A phenylalanine sits in a loop of the non-heme iron oxygenase ferredoxin subunit from Pseudomonadota, with a proline on one side and an aspartate on the other. Together with two loop histidines and strands rich in acidic residues, it forms the target site for an antibody Fv. Every structure and binding outcome here is computed, and none has been measured.

Target: MSTLVRIEKKSLDPDGPSLFEHGQERIAIYELRGVYYATQDGCTHAKASLSEGEILEGDLIECPVHGGTFHIPTGRAVDFPCERPIRTYRVADDGEFLVVDLAQEAACGAGLVERNV

Starting antibody: VH: EVQLQESGPSLVKPSQTLSLTCSVTGDSIEDGFWSWIRKFPGNKLEYMGYILEETETDYHPSLKSRISITRDTSKNQYYLQLNSVTTEDTATYYCARFNLRYWGQGTSVTVSS VL: DIVLTQSPATLSVTPGDSVSLSCRASQSIEVSLHWYQQKSHESPRLLIKYAKSRLSGIPSRFSGSGSGTDFTLSINSVETEDFGMYFCQQKKYQSLTFGGGTKLEIK

Predicted complex (target, then binder):
Amino acid sequence: MSTLVRIEKKSLDPDGPSLFEHGQERIAIYELRGVYYATQDGCTHAKASLSEGEILEGDLIECPVHGGTFHIPTGRAVDFPCERPIRTYRVADDGEFLVVDLAQEAACGAGLVERNV
Amino acid sequence: EVQLQESGPSLVKPSQTLSLTCSVTGDSIEDGFWSWIRKFPGNKLEYMGYILEETETDYHPSLKSRISITRDTSKNQYYLQLNSVTTEDTATYYCARFNLRYWGQGTSVTVSS
Amino acid sequence: DIVLTQSPATLSVTPGDSVSLSCRASQSIEVSLHWYQQKSHESPRLLIKYAKSRLSGIPSRFSGSGSGTDFTLSINSVETEDFGMYFCQQKKYQSLTFGGGTKLEIK
Repeated sequence: MSTLVRIEKKSLDPDGPSLFEHGQERIAIYELRGVYYATQDGCTHAKASLSEGEILEGDLIECPVHGGTFHIPTGRAVDFPCERPIRTYRVADDGEFLVVDLAQEAACGAGLVERNV
Repeated sequence: EVQLQESGPSLVKPSQTLSLTCSVTGDSIEDGFWSWIRKFPGNKLEYMGYILEETETDYHPSLKSRISITRDTSKNQYYLQLNSVTTEDTATYYCARFNLRYWGQGTSVTVSS
Repeated sequence: DIVLTQSPATLSVTPGDSVSLSCRASQSIEVSLHWYQQKSHESPRLLIKYAKSRLSGIPSRFSGSGSGTDFTLSINSVETEDFGMYFCQQKKYQSLTFGGGTKLEIK
């Protein structure tokens, strides 16, 4: 099974996270100041969809069920009741598409975006 | 729109159990965390605890020995029980959704002999 | 327990004045600091979450700043409907706590 997911940038929600499904994997996609990030869609604390949550200042995603937050670029659980981090995925930006690698975790502390020229 | 309404006695004697009900409309209590907060005379707020699902609760450490928060999903209600009350438990009691965005109107409870 | 210390306890101002309300945490809570307004005989109303994020429907004259241990709620050009109590609240750690409040009153 391919671990690479190609996503058209035109399909993304300009005002919030976007949900994409690949097989049984659910992925949330975020755009922060022109840089793209991907995480698991599931909150680690409760059955909740992070793509339905609110992006807050400081690059945070708020879980719509329990109101705790995660740092989008690193997946770190920021505050109570969140304790376990969320999985992040490496995202490459090739202009019209994003390529998300479900087998490769993003670099810690940085949501690196590779451009293919 | 989510709405919350507290109900219960306005007067309770010392050493008795305070029991309050929160009735919720506009959302199912099966979704999210549901909380109790109280405001003492003098405007001090205290977060008492929350319930998630049937058995996941979390209580303020100072109240753990005498507080219980439970729910009944068929009535879309959740409850506060506070045992062995004293006059120091005199307060306005609020129910609220966990992230404290939606609050009930509050119910005033006096503990007095 | 995280202690939140609000100052001043009371601010007496004339409508049109700009004010700042302080909240200091006993240890770092990063950005997990929230601001509430409570008017007489009303329930608390969430104004700002995560130090800086103003809720929809809250007037733009309200703003929040700070991180770590020192936080400020600013009200630019106070209006008559703004008088009341203001509380800060932390959600960084279990045992959520509130500050003691600042009363904003007409001079």

Residues are numbered sequentially along each chain, not by an antibody scheme. In the starting model, target F80 meets both antibody chains, while target D79 bonds to light-chain S32, Y50 and K91. Each design is built on and compared with the best so far, called the parent.

## Design 1: a CDR-H2 tyrosine

Heavy-chain Y50L is predicted to be strongly deleterious. The tyrosine rests against target F80 in the parent, and with leucine the complex cannot be modelled reliably. Leucine is hydrophobic but shorter and not flat, so it probably makes a poorer partner for the phenylalanine ring.

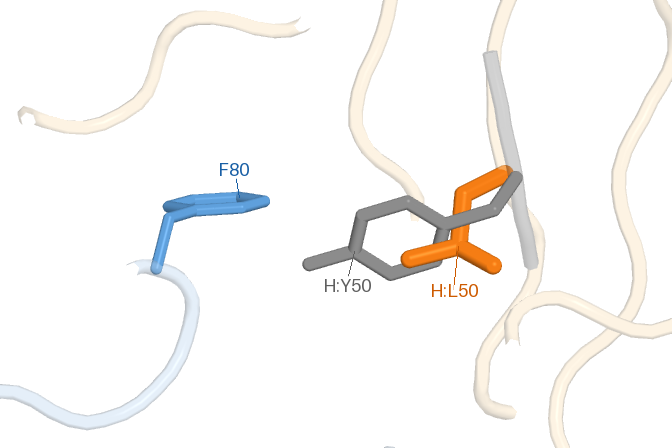
Heavy-chain Y50L is laid onto the parent's pose beside target F80, with the old side chain gray, the new one orange and the target blue. These views use one predicted model apiece and draw its polar contacts as dashes; only those that persist from model to model count as bonds in the text.

## Design 2: three isoleucines

Heavy-chain F33I/F98I with light-chain S32I underperforms badly in silico. In the parent, both phenylalanines contact target H66, heavy-chain F98 also covers target F80 and P81, and the serine hydrogen-bonds to target D79. Isoleucine offers neither a ring nor a hydroxyl, but no dependable pose emerges to suggest which loss matters most.

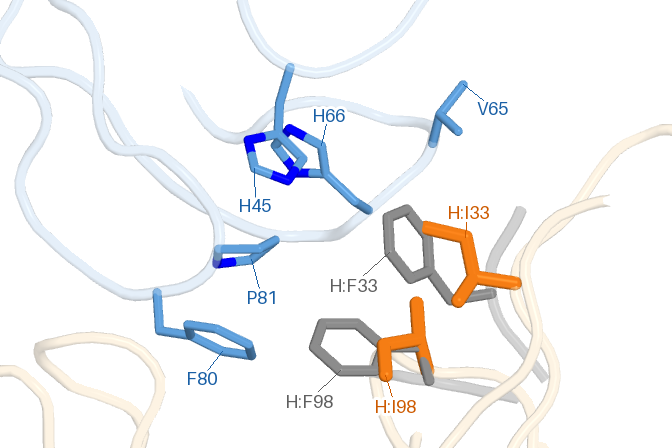
Heavy-chain F33I/F98I is overlaid on the parent's pose near target H66, F80 and P81.

## Design 3: aspartate to phenylalanine

Heavy-chain D58F is predicted to be beneficial and is carried forward. The CDR-H2 aspartate only grazes target F80, the new phenylalanine has no consistent target contact, and light-chain L96 loses its packing against that same target ring. The contacts do not explain the gain.

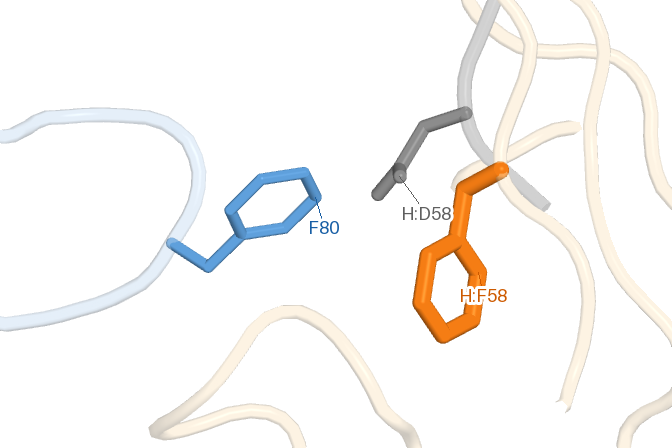
Heavy-chain D58F is shown with target F80.

## Design 4: a CDR-L2 serine

Light-chain S53L underperforms the new parent by a wide margin in silico. The serine lightly brushes target L56 and E57, and the leucine variant has no credible pose. A larger, nonpolar side chain may fit poorly at this partly acidic edge, though such faint contacts say little.

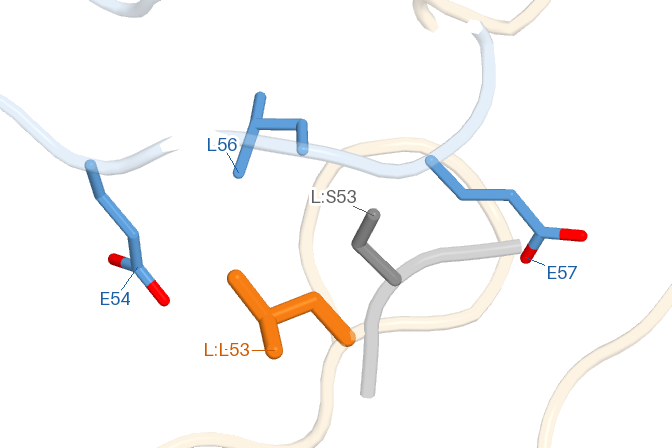
Light-chain S53L appears beside target E54, L56 and E57.

## Design 5: two leucines and an alanine

Combining heavy-chain F33L/F98L with light-chain V31A is predicted to be highly deleterious. In this parent, heavy-chain F33 spreads across target H45, H66, F80 and P81. Heavy-chain F98 just reaches target H66, and light-chain V31 skims target L60 and V78. The variant cannot be placed with confidence. Shrinking three side chains together may remove too much packing, but no single one can be blamed.

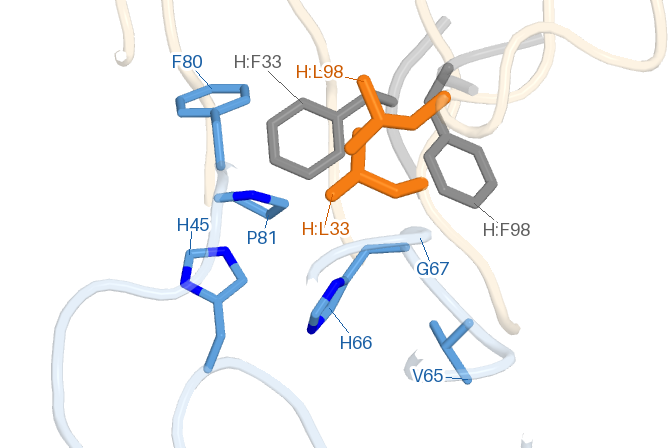
Heavy-chain F33L/F98L is shown among target H45, H66, F80 and P81.

## Design 6: leucine in CDR-L1

Light-chain S32L underperforms sharply in silico. The serine lies against target D79 and hydrogen-bonds to it, whereas the variant yields no trustworthy complex. Like the earlier isoleucine, leucine removes the hydroxyl and probably crowds a carboxylate with nonpolar bulk.

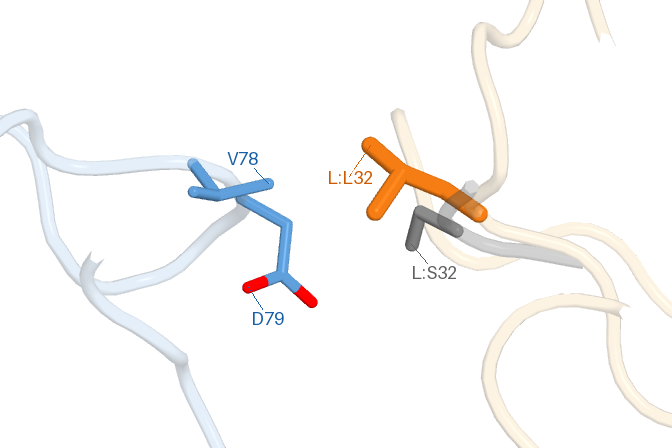
Light-chain S32L is drawn with target V78 and D79.

## Design 7: a charge in CDR-L3

Light-chain Y93E is predicted to be neutral, so the parent stays. Tyrosine and glutamate alike make only glancing contact with target F80. Tolerance of such different chemistry suggests that this side chain contributes little to the interface.

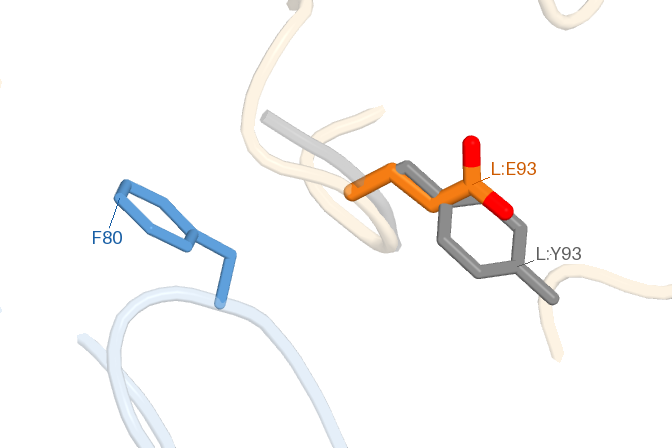
Light-chain Y93E appears near target F80.

## Design 8: glutamine to tryptophan

For light-chain Q94W, the predicted effect is strongly deleterious. The CDR-L3 glutamine leans on target F80, and with tryptophan no reliable pose is found. An aromatic partner for a phenylalanine is chemically reasonable, but the double ring may be too large for this space.

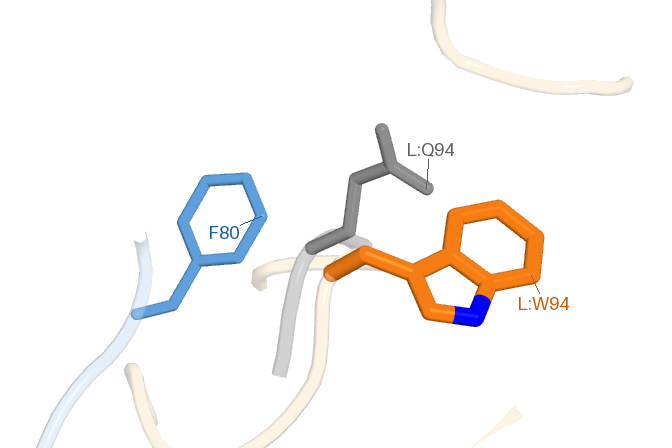
Light-chain Q94W is shown next to target F80.

## Design 9: a CDR-L2 tyrosine

Light-chain Y50L underperforms in silico. The tyrosine packs against target L56, T69 and D79, and hydrogen-bonds to both that aspartate and the backbone of target G67. Leucine keeps only the packing with target L56 and T69, and light-chain S32 also loses its bond to target D79. Leucine seems able to do the hydrophobic part of the tyrosine's job but not the polar part.

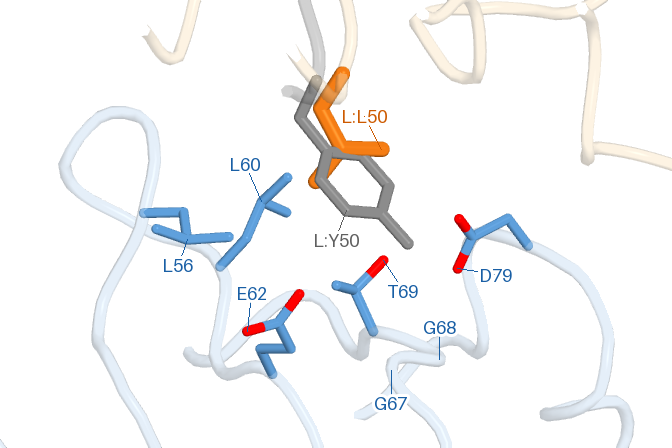
Light-chain Y50L is drawn with target L56, G67, T69 and D79.

## Design 10: across the light-chain loops

Light-chain E30G/Y50I/K91N is predicted to be severely deleterious. In the parent, light-chain E30 forms a salt bridge with target R76, and light-chain K91 forms one with target D79 while bonding to the backbone of target G67 and F80. The replacements remove both charges along with the tyrosine hydroxyl, and no convincing pose remains. The combined loss of polar partners is a likely cause.

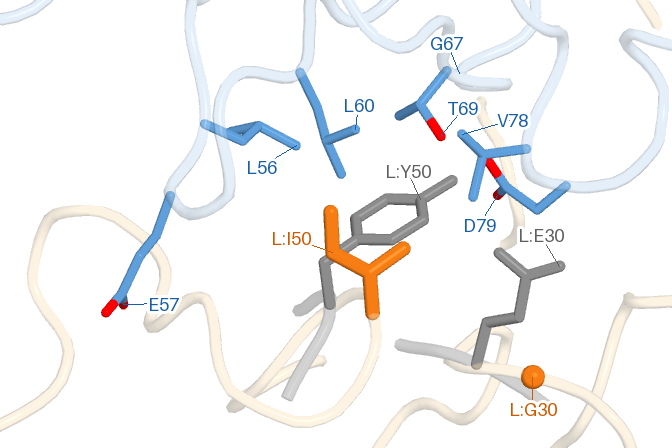
Light-chain E30G/Y50I is shown with target L56, G67, T69, V78 and D79.

## Design 11: glycine to proline

Heavy-chain G32P outperforms in silico and becomes the parent. The CDR-H1 glycine has no lasting contact with the target, while proline settles against target V65. That added hydrophobic contact may account for the gain, and proline's restricted backbone could also steady the loop.

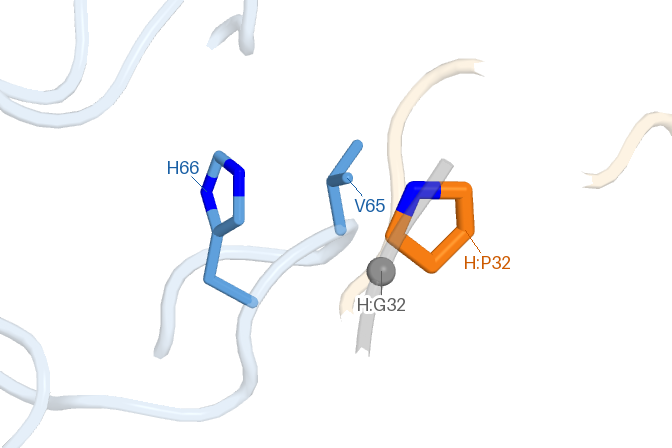
Heavy-chain G32P appears beside target V65 and H66.

## Design 12: glutamate, proline and leucine

Heavy-chain L52E/N99P with light-chain K92L is predicted to be beneficial, and all three are kept. In CDR-H2, the glutamate turns a faint contact with target H45 into a hydrogen bond. In CDR-H3, the proline trades a light touch on target G67 for one on target H66. Heavy-chain F33 also gains packing against target F80.

In CDR-L3, leucine gives up the lysine's bond to the backbone of target V78, but retains the packing on target D79 and the backbone bond with target F80. It also removes a positive charge close to target R76. Less repulsion and the new histidine bond are both plausible contributors, though neither is tested alone.

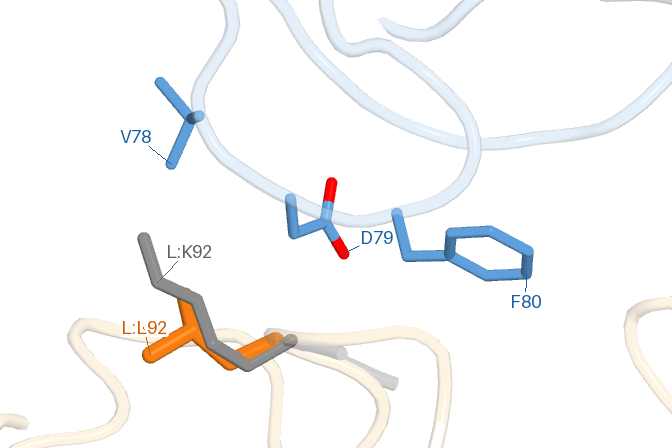
Light-chain K92L is drawn alongside target V78, D79 and F80.

## Design 13: leucine, glycine and threonine

Heavy-chain P99L with light-chain S53G/L92T underperforms heavily in silico. The parent's proline and serine sit at the margins, near target H66 and target E54 and L56 respectively, while light-chain L92 directly engages target D79 and F80. The variant has no dependable pose. All three replacements alter backbone preferences, so a change in loop shape is one possible explanation.

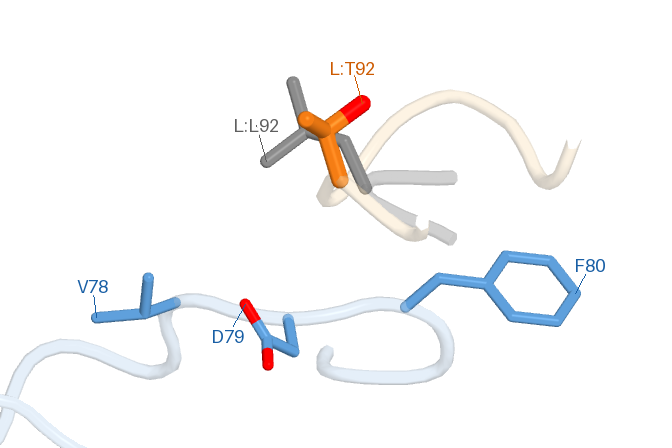
Light-chain L92T is shown with target V78, D79 and F80.

## Design 14: glycine in CDR-L1

Light-chain S32G is predicted to be deleterious. Serine's hydrogen bond and packing with target D79 disappear, and glycine supplies nothing in their place. Since both larger and smaller residues fare worse here, the position appears to need a hydroxyl on a compact side chain.

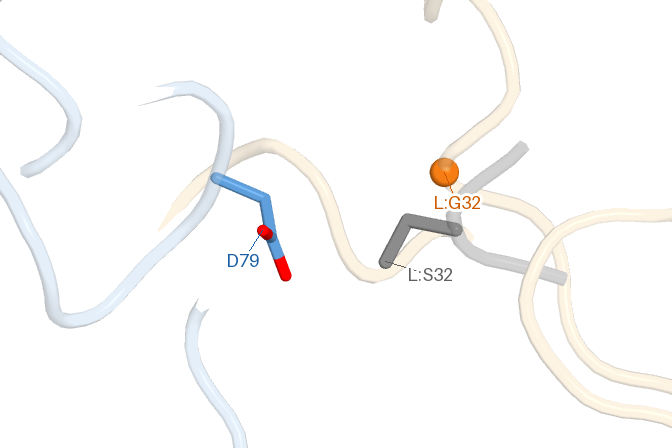
Light-chain S32G appears next to target D79.

## Design 15: leucine, valine and glutamate

Heavy-chain F33L with light-chain A51V/Q94E outperforms in silico and takes over as the parent. The leucine lets go of target H45 but still covers target H66, F80 and P81. The glutamate lies against target F80 as the similarly sized glutamine does, and the valine, like alanine, makes no regular target contact. Nearby, light-chain S53 gains a hydrogen bond to target E54, while light-chain Y50 loses packing against target E62.

The credit cannot be divided. Still, heavy-chain F33L is evidently acceptable here, so its failure in design 5 probably depends on the accompanying replacements or on that earlier parent.

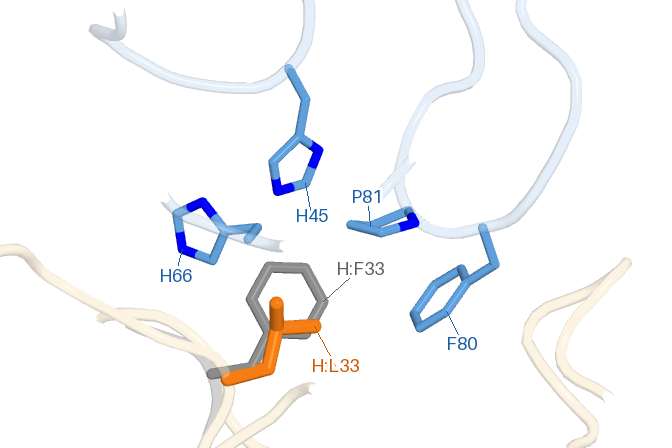
Heavy-chain F33L is drawn among target H45, H66, F80 and P81.

## Design 16: three aromatic side chains

Together, heavy-chain L33H and light-chain L92F/Y93W are predicted to be strongly deleterious. Histidine gains packing and a hydrogen bond with target H45 but leaves target F80. The phenylalanine contacts target V78 instead of D79, and the backbone bond with target F80 passes from light-chain position 92 to 93.

Heavy-chain Y47, F58 and F98 pick up packing, while light-chain K49, K52 and S53 lose contacts with target E62, E57 and E54. This suggests a shifted antibody whose new packing does not repay the losses along the acidic edge.

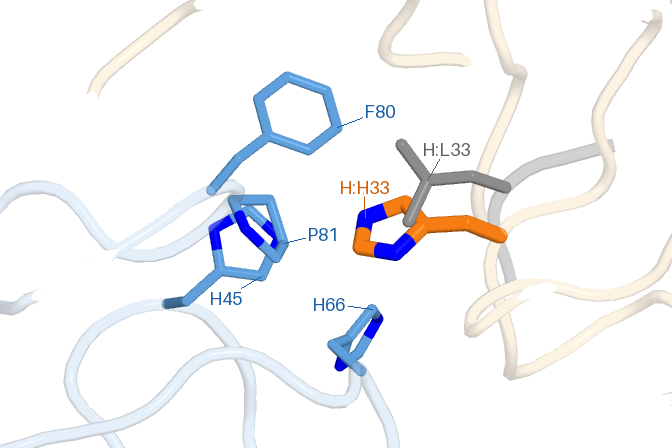
Heavy-chain L33H is shown with target H45, H66, F80 and P81.

## Design 17: a CDR-L2 lysine

Light-chain K52S is predicted to be neutral and is not adopted. The salt bridge to target E57 becomes a hydrogen bond, and light-chain S53 loses its bond to target E54. A polar contact seems sufficient here, even without the charge.

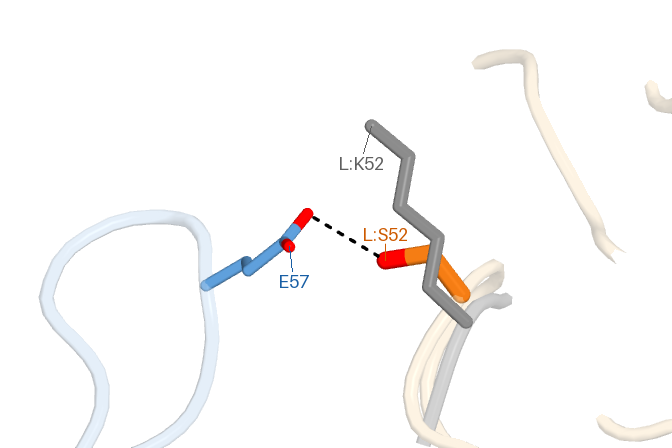
Light-chain K52S appears beside target E57.

## Design 18: an aspartate and two tyrosines

Heavy-chain E30D/F98Y with light-chain L92Y underperforms in silico. The CDR-H1 aspartate gains a contact with target V65, but the CDR-H3 tyrosine loses target P81 while keeping F80. The light-chain tyrosine moves onto target V78, giving up the packing on target D79 and the backbone bond with target F80. Light-chain S53 again loses its bond to target E54. The resemblance to design 16 suggests that rings fit poorly at light-chain position 92, although neither design isolates that effect.

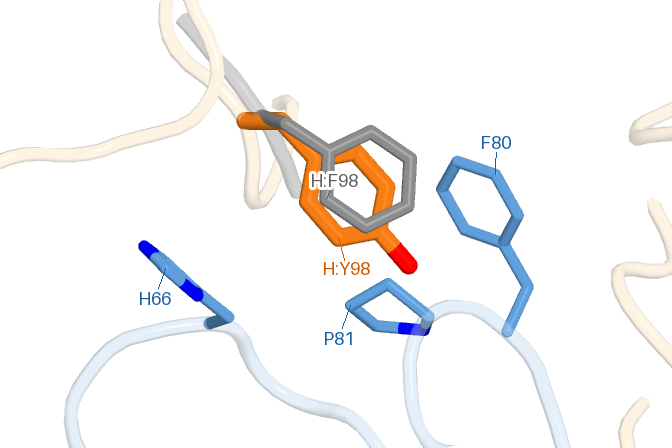
Heavy-chain F98Y is drawn with target H66, F80 and P81.

## What this target wants

Design 15 is the best overall and far outperforms the starting antibody in silico. It carries heavy-chain G32P/F33L/L52E/D58F/N99P and light-chain A51V/K92L/Q94E, and its interface is predicted with confidence.

Final antibody: VH: EVQLQESGPSLVKPSQTLSLTCSVTGDSIEDPLWSWIRKFPGNKLEYMGYIEEETETFYHPSLKSRISITRDTSKNQYYLQLNSVTTEDTATYYCARFPLRYWGQGTSVTVSS VL: DIVLTQSPATLSVTPGDSVSLSCRASQSIEVSLHWYQQKSHESPRLLIKYVKSRLSGIPSRFSGSGSGTDFTLSINSVETEDFGMYFCQQKLYESLTFGGGTKLEIK

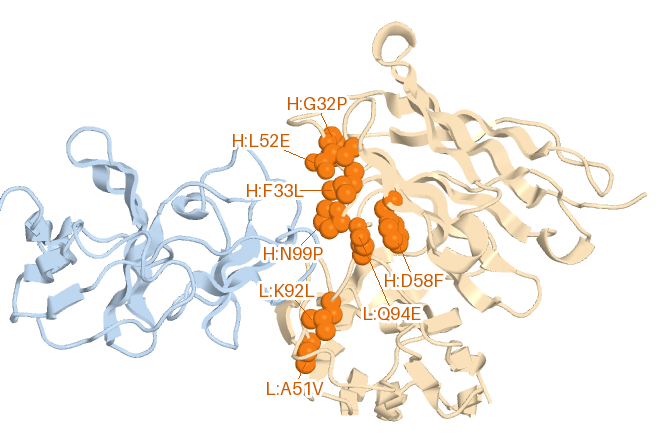
The final complex shows the target in pale blue and the antibody in pale orange, with side chains that differ from the start as orange spheres.

The predictions favor a largely hydrophobic enclosure for target F80 and P81. Heavy-chain L33, Y50 and F98 supply it together with light-chain E94 and L96. Tyrosine at heavy-chain 50 and phenylalanine at 98 are the safest choices, though the latter is only ever changed in combinations. Heavy-chain 33 accepts phenylalanine or leucine, and light-chain 94 accepts glutamine or glutamate. Beside this patch, the models favor heavy-chain P32 and place heavy-chain E52 in a hydrogen bond with target H45.

Around target D79, the predictions favor precise polar partners: the small hydroxyl of light-chain S32, the ring and hydroxyl of light-chain Y50, and the positive charge of light-chain K91. Leucine at light-chain 92 preserves the backbone bond to target F80 without putting a like charge near target R76. Farther out, light-chain E30 pairs with that arginine, and light-chain K49 and K52 pair with the target's glutamates.

The models argue against losing the hydroxyls around target D79, trimming several hydrophobic side chains at once, and adding nonpolar bulk at light-chain 32, 53 or 94. More tentatively, they also disfavor an aromatic ring at light-chain 92.